# Nanobody edits at the surface of ribosomal RNA large subunit methyltransferase H

Target, bacterial ribosomal RNA large subunit methyltransferase H: MRIKIIVVGKTKERYLFQGEQEFLERLKPFAQVEIVVLKDEAITKSIPGEKVMKKEGERILRALRKDDFVIALDREGEMLSSEGIAAFLEKRKNTGESNLVFIIGGALGLSPEVLEKANFQLSLSSLTFTHQMTRLILLEQIYRVFSILAGTEYHK

Starting nanobody: QVQLVESGGGLVQAGDSLRLSCAASGRALNSARMGWFRQAPGKERERVASIGRIDGTIDYADSVKGRFTISRDNAKRTLYLQMNTLKPEDTAVYYCAARRTRRQTYWGQGTQVTVSS

Modelled complex:
Amino acid sequence: MRIKIIVVGKTKERYLFQGEQEFLERLKPFAQVEIVVLKDEAITKSIPGEKVMKKEGERILRALRKDDFVIALDREGEMLSSEGIAAFLEKRKNTGESNLVFIIGGALGLSPEVLEKANFQLSLSSLTFTHQMTRLILLEQIYRVFSILAGTEYHK
Amino acid sequence: QVQLVESGGGLVQAGDSLRLSCAASGRALNSARMGWFRQAPGKERERVASIGRIDGTIDYADSVKGRFTISRDNAKRTLYLQMNTLKPEDTAVYYCAARRTRRQTYWGQGTQVTVSS
């Protein structure tokens, strides 16, 4: 199974980057997981935030392939249980639909165009997280999902 | 463009069955959840049944459990509600709904179901 995680801007905090690397390492036996880092746009008082989101969104859209199943992370998206995501991934593996793309926006979130393109909009929580913390949480949740499918004791 | 078109309503007698259909197109096809709601005269709209696209979870209102069955045919892009053992209190306008996000729900025009005693 191939999982691509498209993010906007580099992870800046060392502890977050170290956590990302830890879960990427744990995921190697289960899937090919790749993080694709796209350039962010500078946020200034003289530029409307929607222009920042639009330019970042155009970069995201160019990185998508026609046959990708695209999950956009958005606060207004639907929440799923870990077991629900596990059942979904298992079905895709069994039908040979092996390309899955998660999208995490920059500091201002995803443009409407990216949200419209997505096959599903996912919320990880009713709480608000920074976009960089969201990366770590997503990686941990993906690992949890594979632990459920493998029957290990990580998910209790 | 979002279109949800209900069909299958009508006048029936208590104890009869009906099957409602909802044809979905446009943005409704990527909805996270689809469902049936109903509104009787003088009452608030209430959820009857819903089904999740990704996780397959199904919910029923207590008043319809065991009598109604929701299902989805992805190839036909159609949501169904099989209503068995109908009662006069099931009389309502039935609406198909598709929830794309927690704040973005699309509604059909509704189909009347009338159950006489």

The site combined a loop at target residues R75 to L80, a hydrophobic patch around target L80, F88 and F120, and the helix end and strand running from target L115 to Q121. In the starting design, the binder's CDR2 covered the patch, CDR1 reached target E116, E78 and F120, and an arginine-rich CDR3 lay between target L115 and the loop. Numbering is sequential along each chain, with no antibody scheme applied.

All structures and effects described here are model predictions, and real binding may differ. Each trial was compared with the baseline, the best design up to that point.

## The acidic rim and the hydrophobic patch

Trial 1 introduced R27→K/R103→V, and this form was predicted to perform far worse than the baseline. Binder R27 in CDR1 had formed a salt bridge with target E116, and binder R103 in CDR3 another with target E76. The variant could not be placed reliably, so its new contacts were unknown. Lysine keeps the charge with a shorter reach and valine removes it, but the two effects could not be separated.

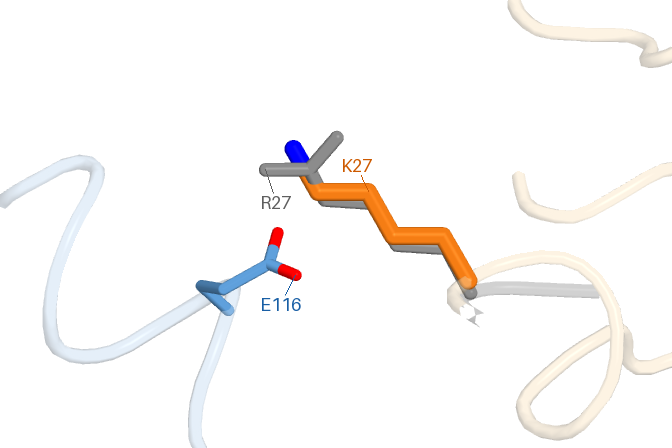
R27→K near target E116, overlaid on the earlier pose, with the old side chain in gray, the new one in orange and the target in blue. Only one of the repeated predictions is pictured each time, with dashes for its possible hydrogen bonds; the discussion ignores those that don't recur across predictions.

Trial 2 made a single edit, D55→L, and the computed outcome for binding was a steep decline. Binder D55 in CDR2 had rested against target L80 and G84, whereas the leucine variant had no dependable pose. Leucine might seem a natural partner for that nonpolar surface. Its extra bulk may have fitted poorly against the helix at G84, or the aspartate may have helped hold the CDR2 turn in shape.

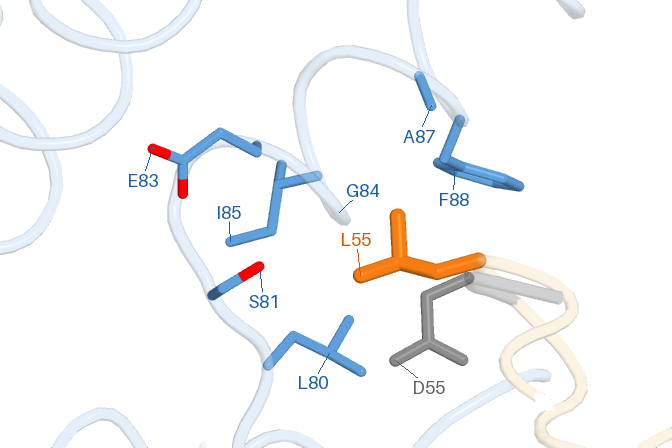
D55→L overlaid on the earlier pose, near target L80, G84, A87 and F88.

## The E76 loop and the neighbouring strand

In trial 3, the R99→Y/R102→Y/R103→N variant probably bound much less strongly, according to the model. Binder R99 and R103 had paired with target E78 and E76, respectively. Binder R102 had hydrogen-bonded to the backbone of target R75 and G77, while its own backbone bonded to that of E76. No convincing complex emerged. Removing so much positive charge opposite an acidic loop was a plausible cause.

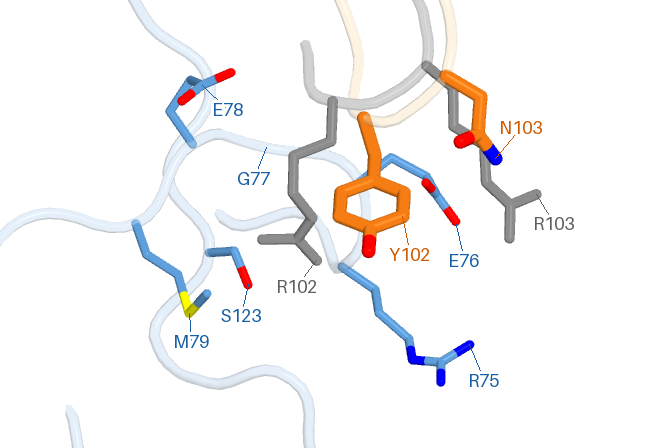
R102→Y and R103→N overlaid on the earlier pose, beside target R75 to M79.

Judged against the baseline, A32→V/T101→A/R102→Y in trial 4 conferred greatly diminished predicted binding. Binder A32 in CDR1 had nestled against target E78 and F120, and binder T101 against target Q121. The variant's position on the target was left uncertain. Valine may have crowded a small space, alanine offered less surface, and tyrosine may have matched the loop backbone poorly. None could be blamed individually.

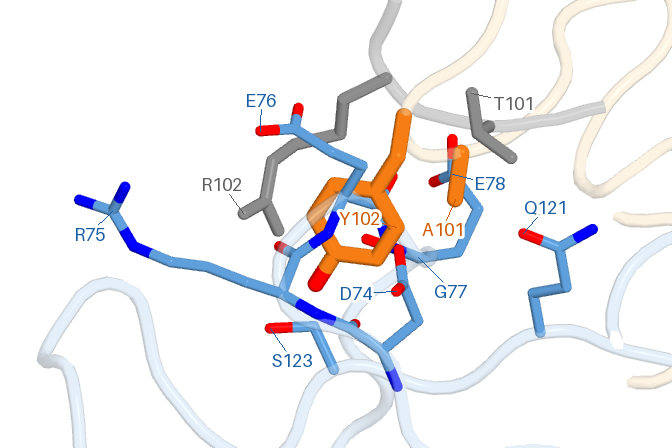
R102→Y and T101→A overlaid on the earlier pose, near target R75 to E78 and Q121.

In trial 5, the N30→S/I54→H/R103→Y variant's modelled engagement with the target likely faded sharply. Binder N30 had only grazed target A118 and N119, but binder I54 had been seated among target F69, L80, F88 and F120. The model found no trustworthy arrangement. A polar histidine would be expected to suit that greasy pocket poorly, although tyrosine at 103 also removed the charge facing target E76.

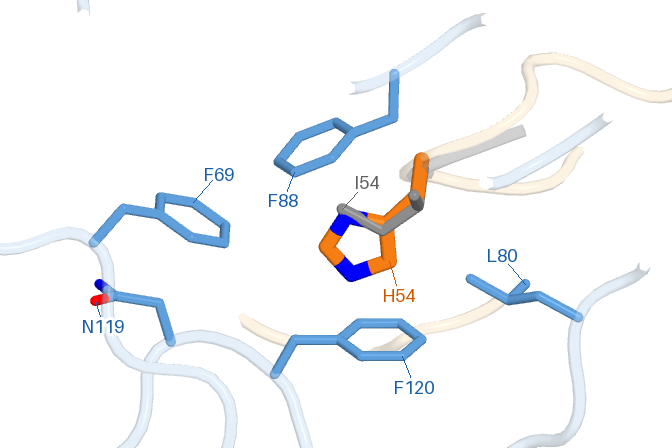
I54→H overlaid on the earlier pose, among target F69, L80, F88 and F120.

The R53→P/R102→Y form of trial 6 was predicted to perform much worse against the target. Binder R53 had donated a hydrogen bond to the backbone of target N119, and binder R102 had gripped the loop backbone. The docking of the variant was unresolved. Proline cannot donate such a bond and may have distorted CDR2. Tyrosine at 102 again accompanied a large loss, but it was never tested alone.

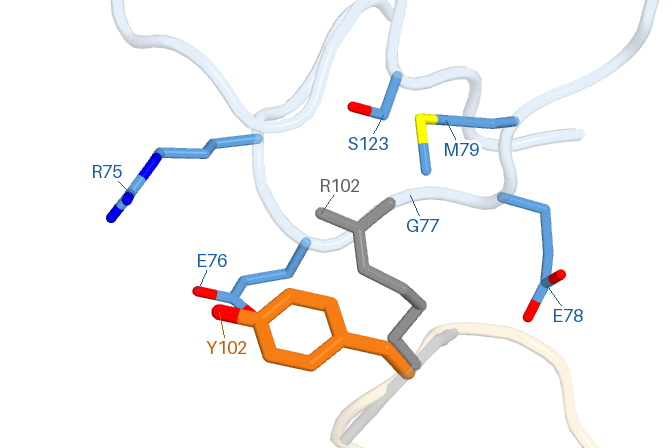
R102→Y overlaid on the earlier pose, beside target R75, E76 and G77.

Trial 7 applied R27→H/D55→H/R102→L, and the expected outcome for binding was a large decline. These binder positions had contacted target E116, the L80 and G84 surface, and the loop backbone, respectively. No reliable pose remained. A mostly neutral histidine is a weak replacement for arginine in a salt bridge and is bulkier than aspartate, while leucine's side chain cannot hydrogen-bond. Any of these differences could have contributed.

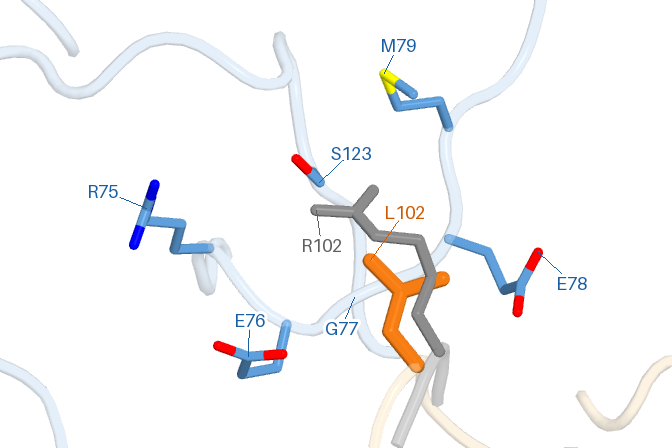
R102→L overlaid on the earlier pose, beside target R75, E76 and G77.

In trial 8, the model indicated that the T101→S/R103→P variant probably bound far less strongly. Binder T101 had leaned on target Q121, and binder R103 had both packed and paired with target E76. The new contacts could not be assigned with confidence. Serine removed only a methyl group, whereas proline removed a charge and constrained the CDR3 backbone. Proline was the more drastic substitution, but its effect was not isolated.

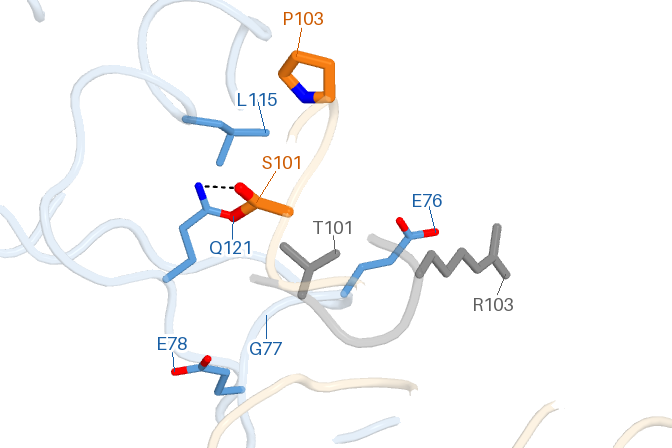
T101→S and R103→P near target E76, G77 and Q121.

## Polar contacts from E116 to Q121 and along the loop

Relative to the baseline, N30→K/R102→Q in trial 9 conferred improved predicted binding. Where binder N30 had brushed target A118 and N119, K30 hydrogen-bonded to the backbone of target E116. Binder Q102 preserved the arginine's bonds to the backbone of target R75, E76 and G77, and added packing against E76. This suggested that the loop needed a hydrogen-bond donor at 102 more than a positive charge. The gain belonged to the pair, and both edits were carried forward.

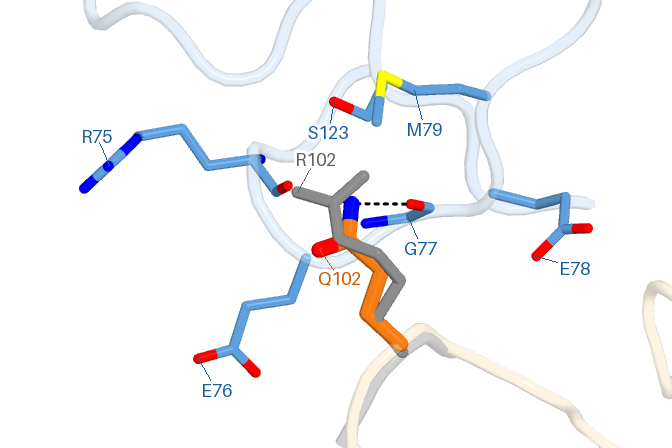
R102→Q beside target R75, E76, G77 and E78.

With T101→N in trial 10, computed engagement with the target likely intensified. Binder T101 had simply packed against target Q121, whereas N101 hydrogen-bonded to it, as an amide side chain is well suited to do. Neighbouring binder R100 gained a hydrogen bond to the backbone of target A118 and gave up a salt bridge that it had made with target E116 in the baseline. The benefit may therefore have included a local rearrangement. N101 joined the baseline.

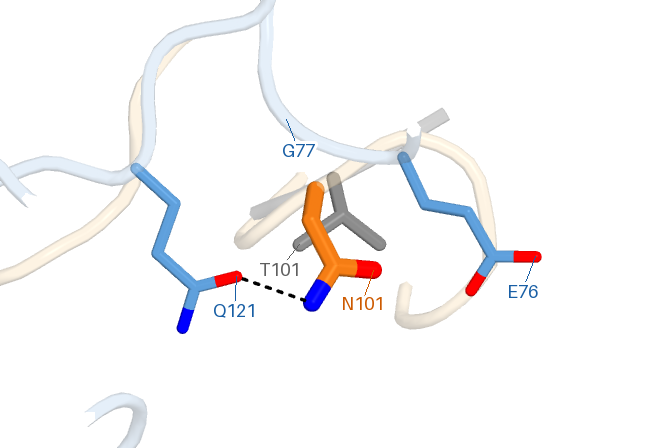
T101→N near target Q121, E76 and G77.

In trial 11, the A32→H/R100→Y/R103→E form was predicted to perform far worse than the baseline. Binder R100 had bonded to the backbone of target L115, E116 and A118 and lain against Q121. Binder A32 had fitted against target E78 and F120, and binder R103 had paired with target E76. The variant yielded no credible placement. Tyrosine was unlikely to reproduce arginine's bonding network, histidine may have been too large, and glutamate would be expected to repel E76.

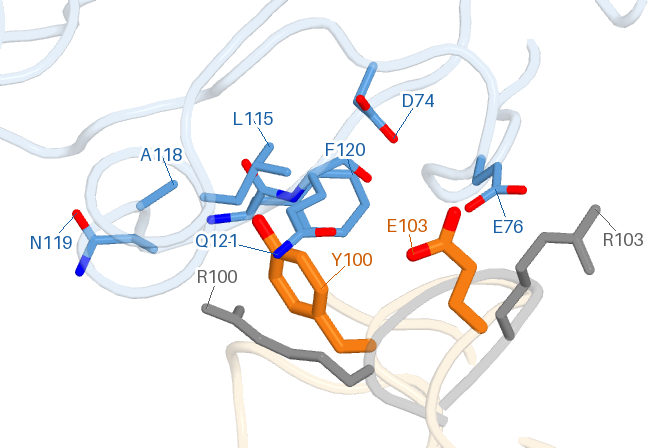
R100→Y and R103→E overlaid on the earlier pose, near target E76, L115, A118 and Q121.

## The E76 contact and the edges of the interface

Trial 12 made the edits T57→V/R103→K, and the predicted outcome for binding was essentially no change. Binder position 57 in CDR2 had no persistent target contact as either threonine or valine. Binder K103 still packed against target E76, although the salt bridge was absent. The baseline was retained.

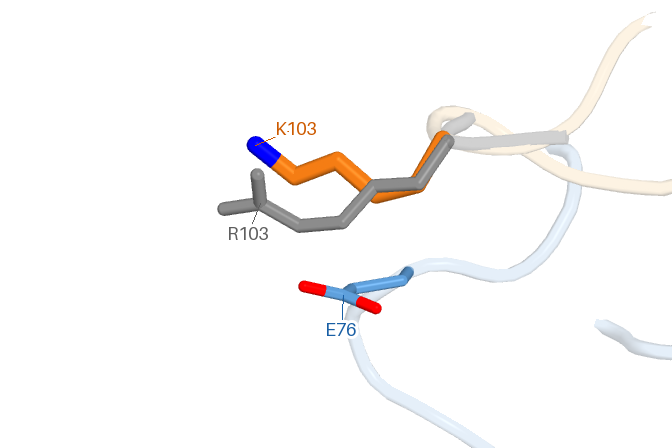
R103→K beside target E76, in the variant that also carried T57→V.

In trial 13, the variant with R103→K alone probably bound about as strongly as the baseline in the model. Lysine again kept the packing against target E76 without the salt bridge. A long, positive side chain thus appeared sufficient here even without a close ion pair. The edit was not adopted at this stage.

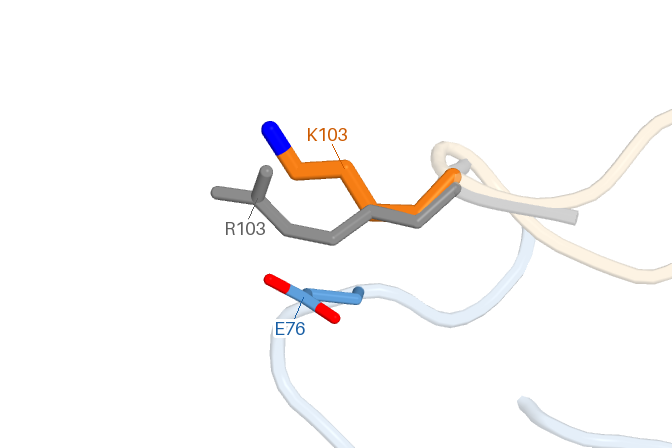
R103→K as a single edit, beside target E76.

Judged against the baseline, Q104→L in trial 14 conferred no appreciable change in predicted binding. Neither glutamine nor leucine at this binder CDR3 position made lasting contact with the target, which was consistent with the neutral result. The baseline stayed as it was.

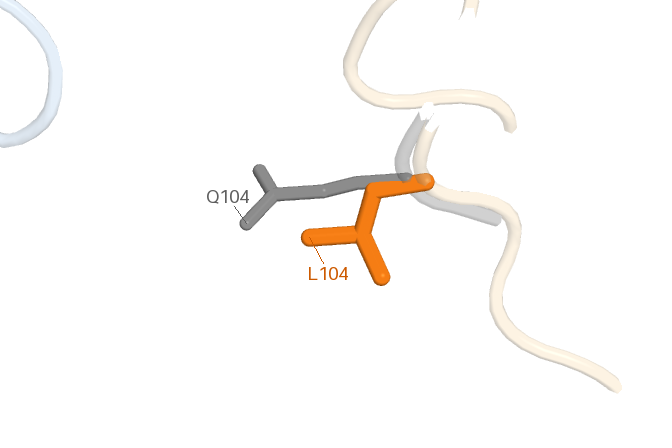
Q104→L, with no target residue close enough to be drawn.

In trial 15, the S31→A/R103→K/Q104→L variant's modelled engagement with the target likely intensified. Binder positions 31 and 104 lacked steady target contacts before and after editing. Binder K103 packed against target E76 and this time formed the salt bridge, as arginine had. The contacts therefore did not explain the gain. R103→K and Q104→L had each been neutral alone, and S31→A was never isolated, so an indirect effect on loop shape remained only a possibility. All three edits were kept.

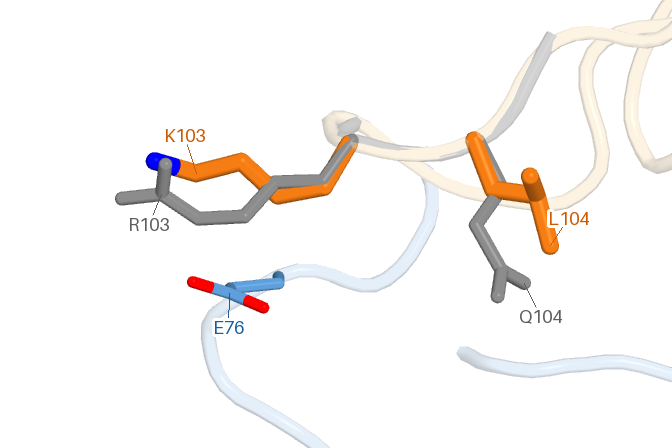
R103→K and Q104→L, with target E76.

## The resulting interface

The best design overall carried N30→K/S31→A/T101→N/R102→Q/R103→K/Q104→L. It was predicted to bind far better than the starting nanobody, with a confidently modelled interface.

Final nanobody: QVQLVESGGGLVQAGDSLRLSCAASGRALKAARMGWFRQAPGKERERVASIGRIDGTIDYADSVKGRFTISRDNAKRTLYLQMNTLKPEDTAVYYCAARRNQKLTYWGQGTQVTVSS

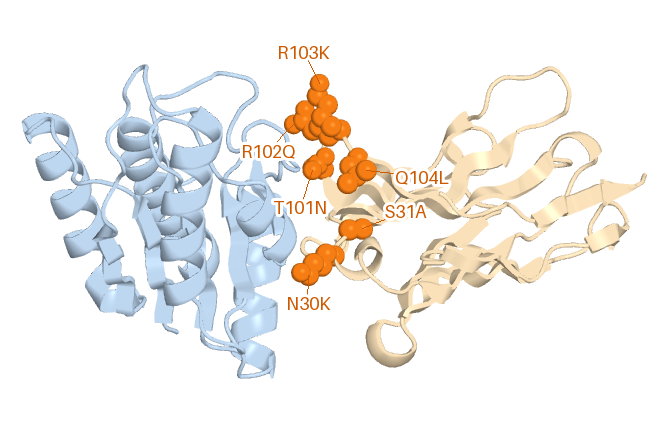
The whole final complex, with the target in pale blue, the binder in pale orange and the side chains that differ from the start as orange spheres.

## What the predictions favor

The predictions favored a compact hydrophobic contact surrounded by charged and hydrogen-bonding side chains. At the centre, binder I54 packed against target L80, F88 and F120, supported by a small A32 and a short D55. Around it, positive residues faced the target's glutamates: binder R27 at E116, R99 at E78, and lysine or arginine at 103 against E76.

The model also favored donors that reached exposed target backbone. Binder K30 met target E116 and K117, R53 met N119, R100 met L115, E116 and A118, and Q102 met R75 and G77. Asparagine was preferred to threonine at binder position 101, opposite target Q121. Binder positions 57 and 104 tolerated the hydrophobic replacements tried.

Leucine at binder position 55 was the one substitution shown to be unfavorable on its own. Larger residues at 32, histidine at 54, proline at 53, tyrosine at 100, tyrosine or leucine at 102, and loss of positive charge at 27, 99 or 103 appeared only in combinations with large predicted losses. The predictions argue for avoiding them, with less certainty about each individually.